The target is a methyltransferase type 11 domain-containing protein from Paenibacillus, possibly a single domain of it: MTCIDLSSEMVRFCKAKGLDAHVMDFYELDFPEGAFDAVYALNCLLHVPNHEMGVVLSGIRRVLKPGGVFYLGLYGGRDSEGIWEEDWCEPKRFFAFRSDESVQALVKPYFRLEYFNKVQLEEGNPHFQSFILRKSGE

The starting design is a 70-residue minibinder: QLLLLLFDDEEILPFHGITIRVFEDDNREIIEQEVSNDDNTEYFRLSVDDDGNVSIKVRADDGRPVLEFQ

Co-folded model of the target and the binder:
């Protein structure tokens, strides 16, 4: 099991648990091509601007084996991109919220869509978008 | 071989059942990521125990597992 984060503190926690952990940016995955059977990402790619998603998705696809799995979970349901004024964090963070159609259009050039579920967790809020994506075996 | 993109150990959204936790100040630190609704359907759950054992589960609306790793 390999994990990456930008926080040296999170990486230290992971190393203390015996994981192969690295301080690394997912924009530049420093692993060999085809190194992994699966990649898992929850609520991190919603911070990637739409015009940068191609670079990130290409990098993830590169480190997956043919037939490998990419689980992607993120929050969205409508197209809205920028500093999110309702964010609880300070400074307020950049979010790229995406409609179901938009996020599917972004991932389909890189992966086969095996499973998609939209989960409305609380009425009136953006919903959770849960993907199982597959790198084709070619 | 699995790669986890952890990022944002304090991902806080103001209005829903997404939980991302690192527990400190108990005798053990636990990494958990969870997406669930009020009925405790766990649409996504990741945990790492003190021995480095990783569990990942993704469920459909009816609670059926659609992806598992342990």
């Amino acid at each position: 099991m390999t994990c990456i984060d930008l926080s040296s503190e999170m990486v230290r926690f992971c190393k203390a648990k015996g994981l192969d952990a690295h301080v690394m940016d997912f924009y530049e995955l420093d692993f060999p091509e085809g190194a992994f059977d699966a990649v898992y990402a929850l609520n991190c790619l919603l911070h990637v601007p739409n015009h940068e998603m191609g670079v990130v998705l290409s990098g993830i696809r590169r480190v997956l084996k043919p037939g490998g799995v990419f689980y992607l979970g993120l929050y969205g349901g409508r197209d809205s991109e920028g500093i999110w004024e309702e964010d609880w964090c300070e400074p307020k963070r950049f979010f790229a919220f995406r409609s179901d159609e938009s996020v599917q259009a972004l991932v389909k050039p890189y992966f086969r869509l095996e499973y998609f579920n939209k989960v409305q967790l609380e009425e009136g809020n953006p919903h959770f978008q849960s993907f199982i994506l597959r790198k084709s075996g070619e | 071989q699995l790669l986890l993109l952890l990022f944002d150990d304090e991902e806080i959204l103001p209005f829903h059942g997404i939980t991302i936790r690192v527990f400190e100040d108990d005798n053990r630190e636990i990494i958990e990521q969870e997406v669930s609704n009020d009925d405790n359907t766990e649409y996504f759950r990741l945990s790492v125990d003190d021995d480095g054992n990783v569990s990942i589960k993704v469920r459909a609306d009816d609670g059926r597992p659609v992806l598992e790793f342990q």

The binder's first strand lies between two target strands, pairing through its backbone with Thr2 and Ile4 on one side and Ala38 and Tyr40 on the other. Its remaining strands cover a largely hydrophobic surface that includes target Leu42, Tyr71, Phe128 and Ile132, and a loop reaches toward target Trp84 and Trp88. All structures and effects described here are computed, not measured. Each mutant is built on and compared with the reference, the best design up to that point.

With glutamine 1 to leucine and aspartate 51 to tyrosine, the binder is predicted to be looser than the reference. Binder Gln1 originally rests against target Phe36 and hydrogen-bonds through its backbone to Asp37, while binder Asp51 only grazes target Lys17. The mutant cannot be placed reliably on the target, so its contacts offer no explanation, and neither substitution can be singled out.

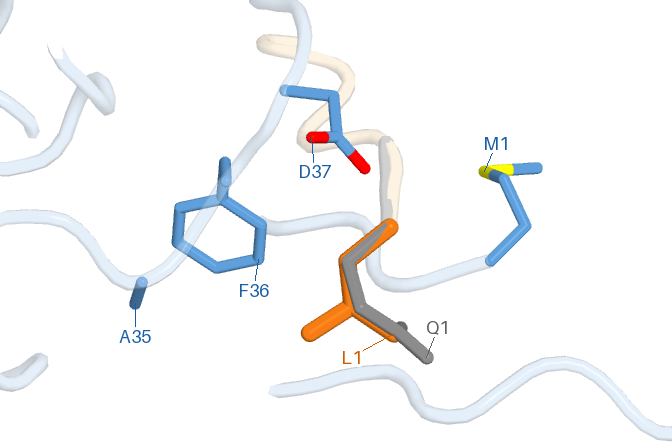
Glutamine 1 to leucine, with the old side chain in gray, the new one in orange and target Met1, Ala35, Phe36 and Asp37 in blue. Dashes in these pictures mark polar contacts in a single prediction; only those that persist from model to model count as bonds in the text.

In silico, the mutant combining leucine 4 to phenylalanine with phenylalanine 44 to methionine declines in affinity. In the first strand, Phe4 keeps the leucine's backbone pairing and its contacts with target Met1, Cys3 and Tyr40. In the fourth, Met44 retains target Leu42 and Tyr71 and adds Tyr40. Binder Leu2, Leu6 and Phe7 each lose a contact while others form elsewhere. The bulkier ring may disturb the first strand, but either substitution could be responsible.

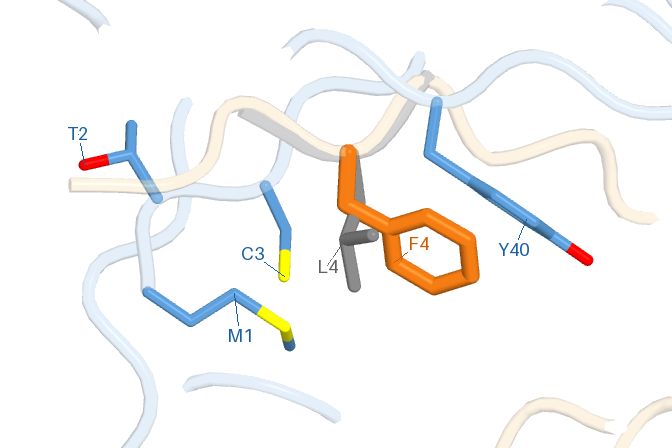
Leucine 4 to phenylalanine beside target Met1, Thr2, Cys3 and Tyr40.

Histidine 16 to valine together with asparagine 40 to serine gives a far tighter predicted binder. Neither makes much contact. Val16 brushes target Tyr75 and Leu121, as the histidine did, but no longer Glu122, and Ser40 comes lightly against target Val119 and Gln120, where the asparagine had no lasting partner. The binder settles differently, however, bringing its Ile18 against target Leu42 and Phe128 and its Val22 against Met1, while giving up contacts that include a hydrogen bond to target Arg93. The new hydrophobic packing may account for the gain, which cannot be divided between the substitutions. Both are carried forward in the new reference.

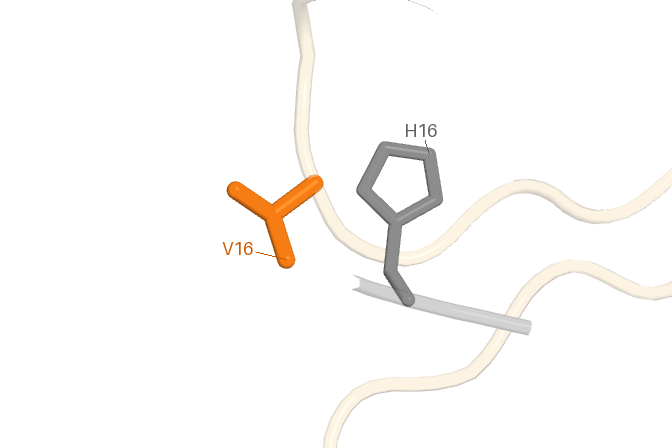
Histidine 16 to valine, with the old binder laid onto the new pose and no target residue close enough to draw.

The predicted binding outcome for aspartate 9 to serine is neutral. This loop aspartate has no consistent partner, and the serine merely skims target Met10, so the charge appears dispensable.

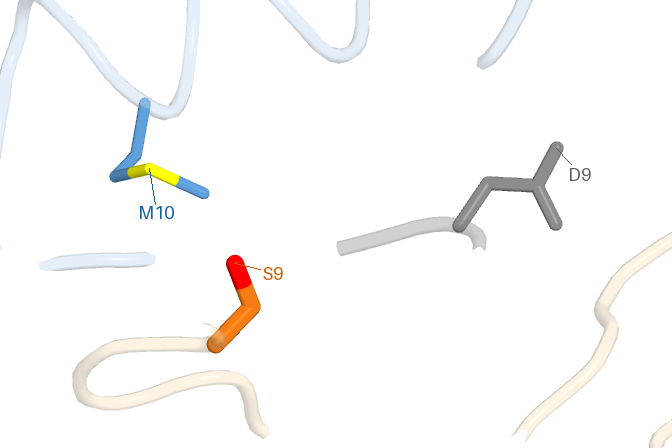
Aspartate 9 to serine near target Met10, with the old binder laid onto the new pose.

For the mutant carrying glutamate 42 to alanine, modelled association is favored over the reference. In the fourth strand, Glu42 lies against target Tyr115 and hydrogen-bonds to it, Asn117 and Ser130. Alanine gives these up and only lightly meets target Asn117 and Val119. Binder Asn37 and Ala60 now reach target Val119 and Asn117, respectively, although binder Asp38 also approaches the similarly charged target Glu122. The glutamate's hydrogen bonds may not repay the cost of stripping water from its carboxylate, and a small side chain may let its neighbors sit closer. Ala42 is retained, and this mutant becomes the reference.

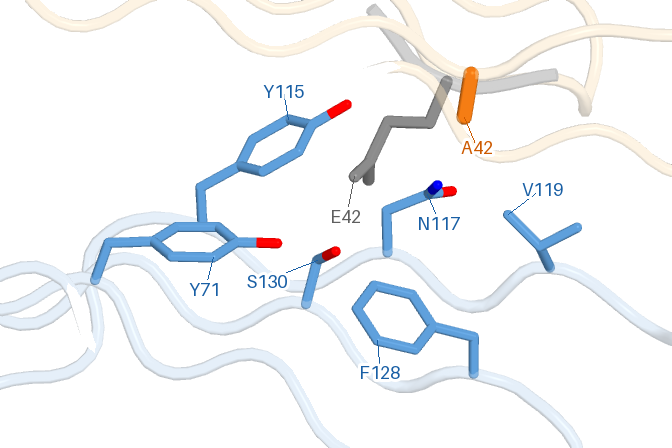
Glutamate 42 to alanine among target Tyr71, Tyr115, Asn117, Val119, Phe128 and Ser130.

Aspartate 39 to tyrosine leaves predicted affinity about the same. Neither side chain engages the target from this loop, and a new contact between binder Arg64 and target Tyr115 brings no evident benefit.

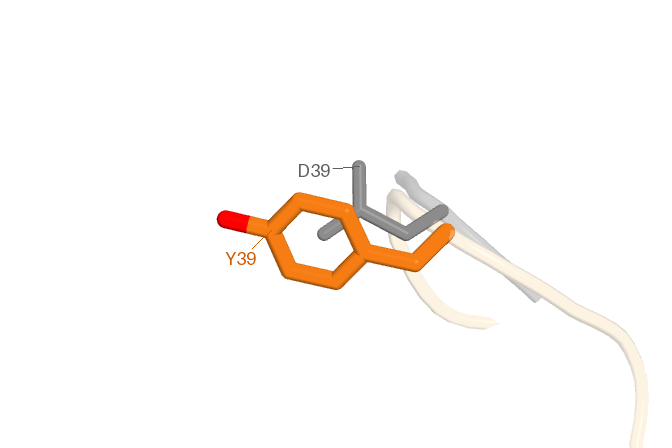
Aspartate 39 to tyrosine, with no target residue close enough to draw.

With isoleucine 18 to glutamate, the binder is expected to be looser than the reference. The second-strand isoleucine nestles against target Leu42, Tyr75 and Phe128, whereas glutamate instead hydrogen-bonds to Asn43 and Tyr75. Binder Ala60 also leaves target Asn117, and binder Arg64 loses its bond to the backbone of target Phe116. Polar bonds seem a poor exchange for covering this hydrophobic patch.

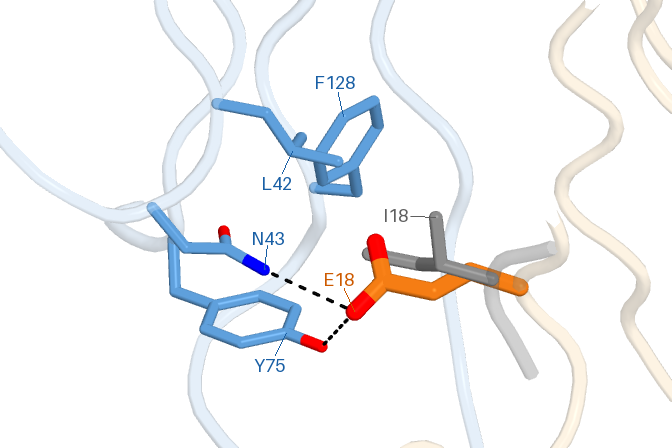
Isoleucine 18 to glutamate beside target Leu42, Asn43, Tyr75 and Phe128.

The computed affinity of the mutant combining glutamine 1 to lysine with glutamate 11 to serine is on par with the reference. Lys1 preserves the contact with target Phe36 and the backbone bonds to Asp37 and Ala38. Ser11 surrenders the glutamate's contact with target Trp88 and just reaches Arg93. Binder Gln33 gains target Phe128, and binder Asp38 moves away from target Glu122, without net effect.

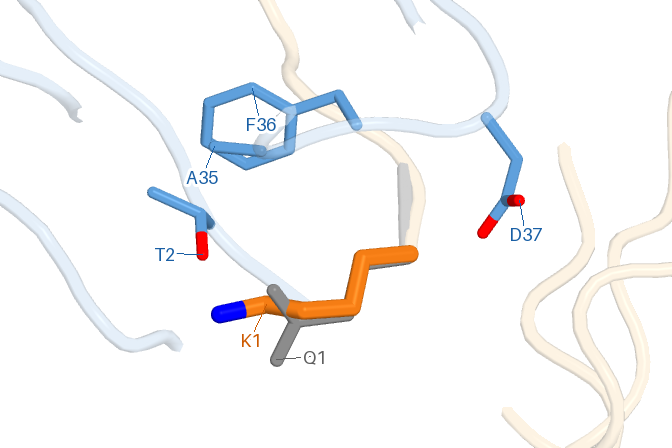
Glutamine 1 to lysine near target Thr2, Ala35, Phe36 and Asp37.

Leucine 5 to isoleucine yields a binder predicted to be about as tight as the reference. This first-strand side chain sits among target Ile4, Val39, Ala41 and Ile60. Isoleucine adds Phe26 and Cys44 and keeps the backbone pairing with Tyr40, but loses that with Leu42. The pocket appears to accept either aliphatic shape.

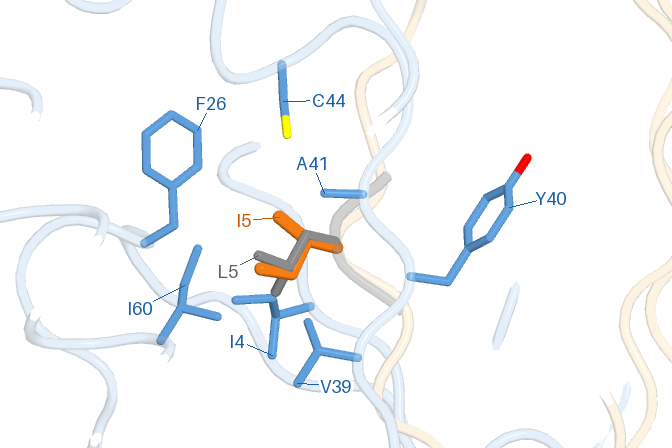
Leucine 5 to isoleucine among target Ile4, Phe26, Val39, Tyr40, Ala41, Cys44 and Ile60.

For leucine 13 to phenylalanine, the modelled outcome is neither gain nor loss. The loop leucine leans on target Tyr75, whereas the phenylalanine finds no stable partner. Binder Phe7 and Asp8 pick up target His47 and Met10, respectively, so the lost contact is either minor or offset.

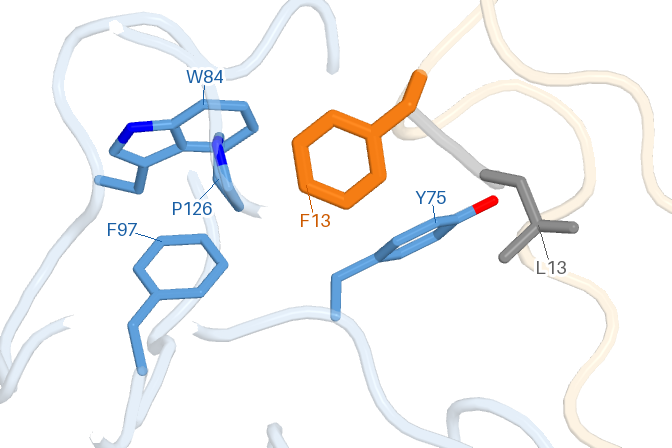
Leucine 13 to phenylalanine near target Tyr75, Trp84, Phe97 and Pro126, with the old binder laid onto the new pose.

For the mutant carrying glutamate 11 to aspartate and phenylalanine 44 to isoleucine, predicted association matches the reference. Asp11 replaces packing against target Trp88 with a backbone hydrogen bond to it and a contact with Cys89. Ile44 keeps target Tyr71 but no longer reaches Tyr40 or Ile132. In this combination, at least, binder position 44 does not need an aromatic ring.

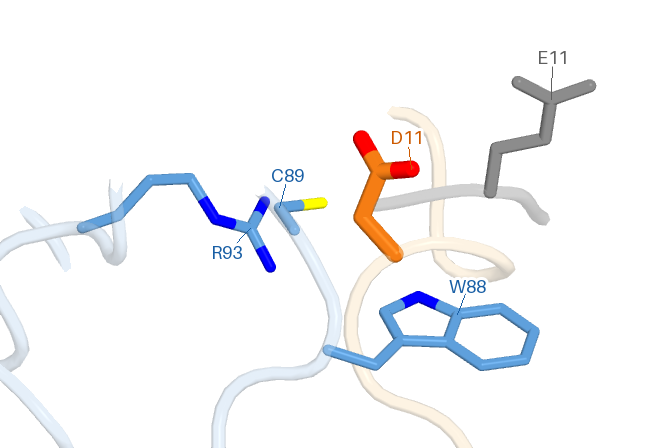
Glutamate 11 to aspartate beside target Trp88, Cys89 and Arg93.

Pairing glutamine 1 to lysine with aspartate 39 to tyrosine preserves computed affinity. Lys1 reproduces the glutamine's contacts, and Tyr39 again stays clear of the target. Binder Ile12 gains target Phe95 to no apparent advantage.

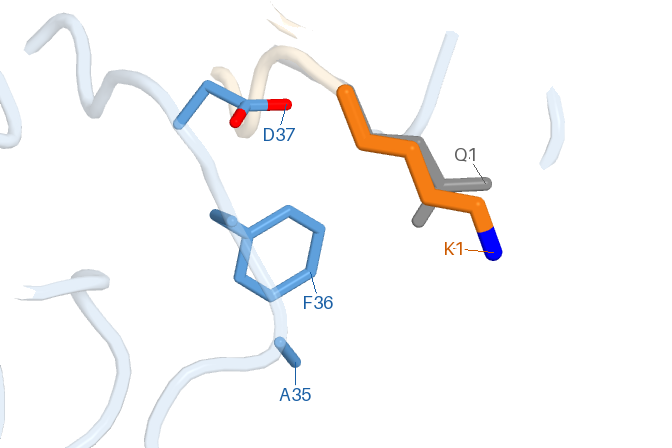
Glutamine 1 to lysine beside target Ala35, Phe36 and Asp37.

With glutamine 1 to lysine and proline 14 to serine, the binder is predicted to be on par with the reference. The contacts of binder position 1 persist, while Ser14 loses the proline's glancing contact with target Tyr75 and Trp88. Neither that contact nor the proline's rigidity seems essential to the loop.

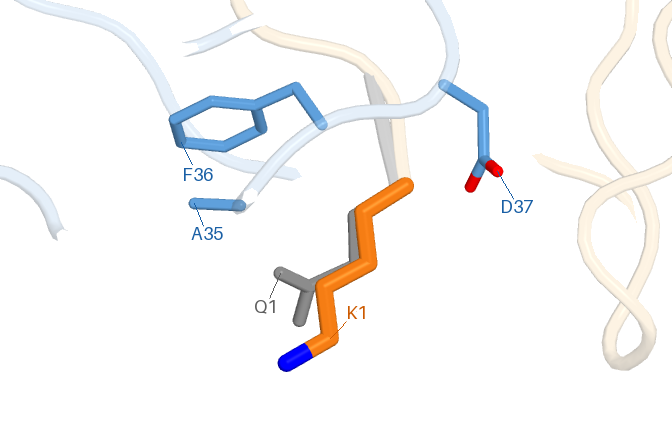
Glutamine 1 to lysine, shown with target Ala35, Phe36 and Asp37.

In silico, glutamine 1 to lysine alone leaves affinity comparable to the reference. The hydrogen bonds to target Asp37 and Ala38 come from the binder's backbone, and either side chain can lie along target Phe36, which probably explains the tolerance. The added charge forms no salt bridge.

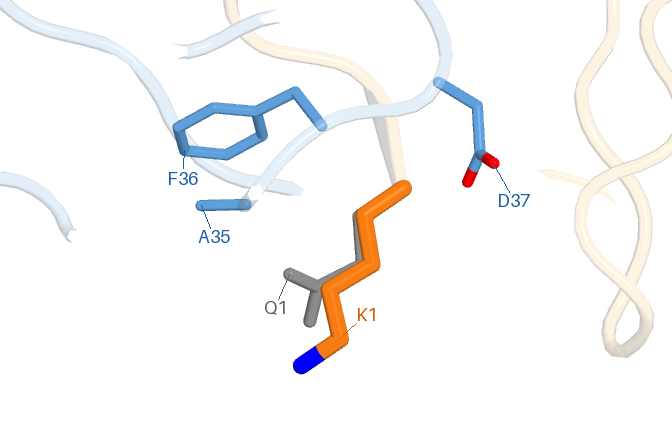
Glutamine 1 to lysine with target Ala35, Phe36 and Asp37 alongside.

Glutamine 1 to arginine together with leucine 3 to phenylalanine gives a predicted binder about as tight as the reference. Arg1 keeps the existing contacts and adds a hydrogen bond to target Thr2 and a salt bridge with Asp20. Phe3 retains target Thr2, Phe31, Phe36 and Val39 and extends to Cys3, Ile4 and Leu29. However, binder Leu4 loses its backbone pairing with target Ile4, and binder Leu5 leaves target Val39. Weaker strand pairing may cancel the side-chain gains.

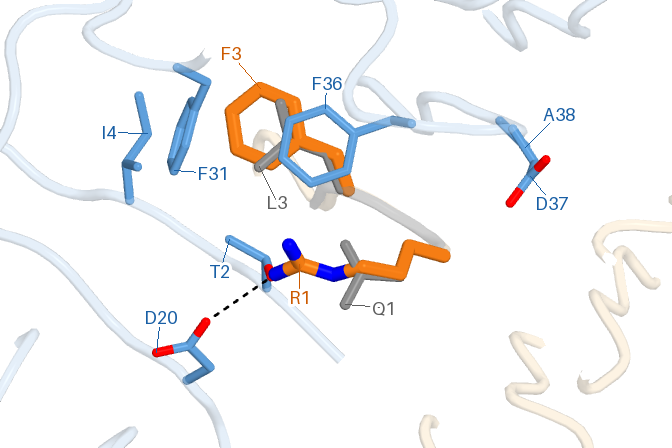
Leucine 3 to phenylalanine and glutamine 1 to arginine among target Thr2, Ile4, Asp20, Phe31, Phe36, Asp37 and Ala38.

The computed binding outcome for aspartate 8 to tyrosine is neutral. The tyrosine rests against target Leu42, which the aspartate only grazes, but fuller contact from this loop appears to add little.

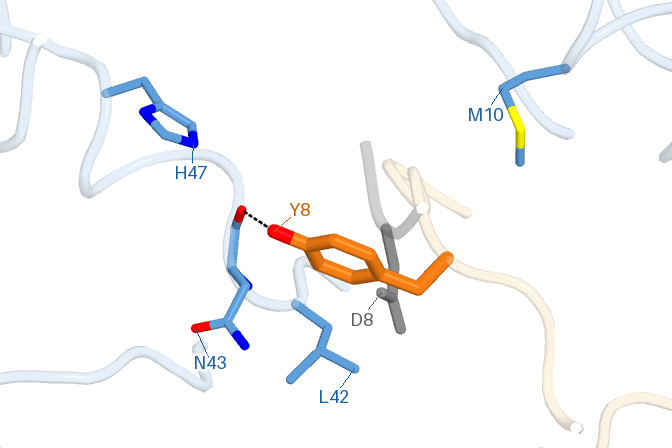
Aspartate 8 to tyrosine near target Met10, Leu42, Asn43 and His47.

For the mutant carrying glutamate 29 to proline and valine 35 to leucine, modelled association is strongly disfavored. Both lie in the third strand. Pro29 still touches target Met1 but loses the glutamate's hydrogen bond to its backbone, while Leu35 keeps the valine's partners, target Val119 and Phe128. Despite some gains elsewhere, binder Leu4, Ile18 and Asn37 part from target Met1, Leu42 and Val119, respectively. Proline lacks an amide hydrogen and may distort the sheet, or the longer leucine may push it away from the target; the two effects are not separated.

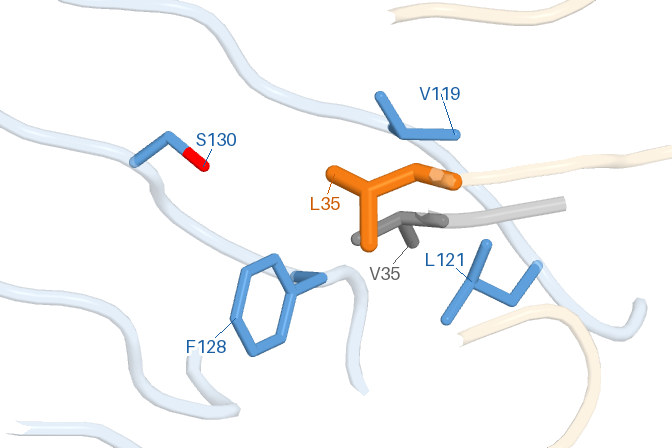
Valine 35 to leucine beside target Val119, Leu121, Phe128 and Ser130.

Leucine 2 to arginine with isoleucine 12 to methionine severely compromises predicted affinity. Binder Leu2 lies against target Met1 and Ala38 and pairs with Thr2. Arg2 instead takes over Gln1's contacts with target Phe36, Asp37 and Ala38, and binder Leu4 moves to target Phe31 and Phe36, previously partners of binder Leu3. In the loop, Met12 engages target Trp88, which the isoleucine only brushes. The first strand thus appears to slip by one residue, plausibly to keep a charge out of a hydrophobic site, although a contribution from Met12 cannot be excluded.

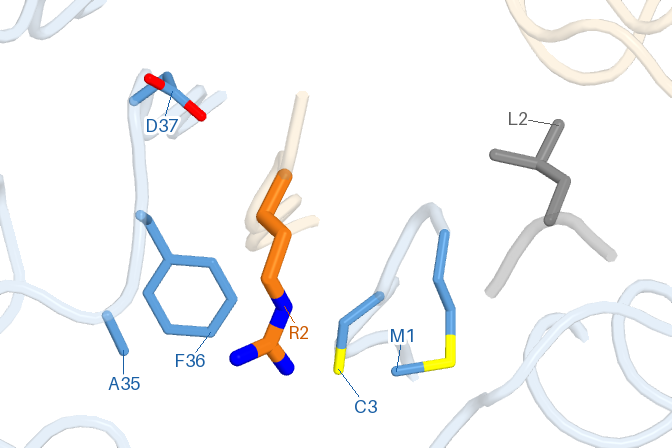
Leucine 2 to arginine near target Met1, Cys3, Ala35, Phe36 and Asp37, with the old binder laid onto the new pose.

The best design overall carries histidine 16 to valine, asparagine 40 to serine and glutamate 42 to alanine. It is predicted to bind far better than the starting design, and its interface is modelled with confidence: QLLLLLFDDEEILPFVGITIRVFEDDNREIIEQEVSNDDSTAYFRLSVDDDGNVSIKVRADDGRPVLEFQ

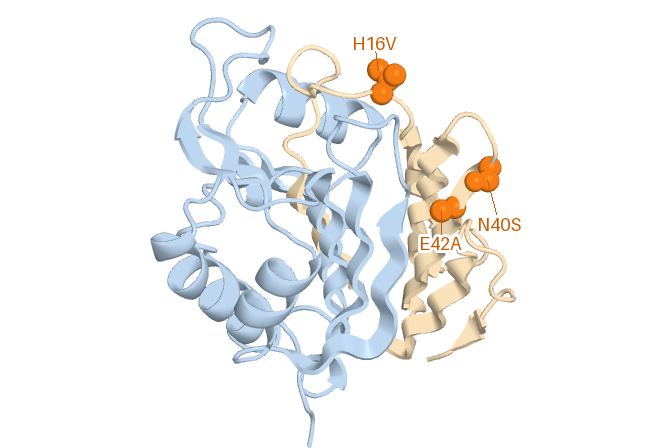
The whole final complex, with the target in pale blue, the binder in pale orange and the side chains that differ from the start as orange spheres.

The predictions favor a binder whose hydrophobic first strand, Leu2 to Leu6, pairs in register with target Thr2, Ile4, Ala38, Tyr40 and Leu42. Binder position 5 accepts leucine or isoleucine, and position 1 accepts glutamine or lysine. Arginine at 1 and phenylalanine at 3 are tolerated together. Across the sheet, the models favor a hydrophobic side chain at binder position 18 against target Leu42, Tyr75 and Phe128, and a small, uncharged one at 42 facing target Asn117 and Val119. Valine at 16 and serine at 40 are favored as a pair. Binder Val35 and Phe44 cover target Val119, Phe128, Tyr71 and Ile132, with isoleucine a possible alternative at 44.

The predictions argue against glutamate at binder positions 18 and 42, even though it forms hydrogen bonds at both. They also disfavor Arg2 with Met12 and Pro29 with Leu35, both strongly, as well as Phe4 with Met44 and Leu1 with Tyr51, each tested only as a pair. The substitutions tried at loop positions 8, 9, 11, 13, 14 and 39 make little predicted difference, so this target appears to reward an intact strand register and a close hydrophobic fit more than extra contacts at the periphery.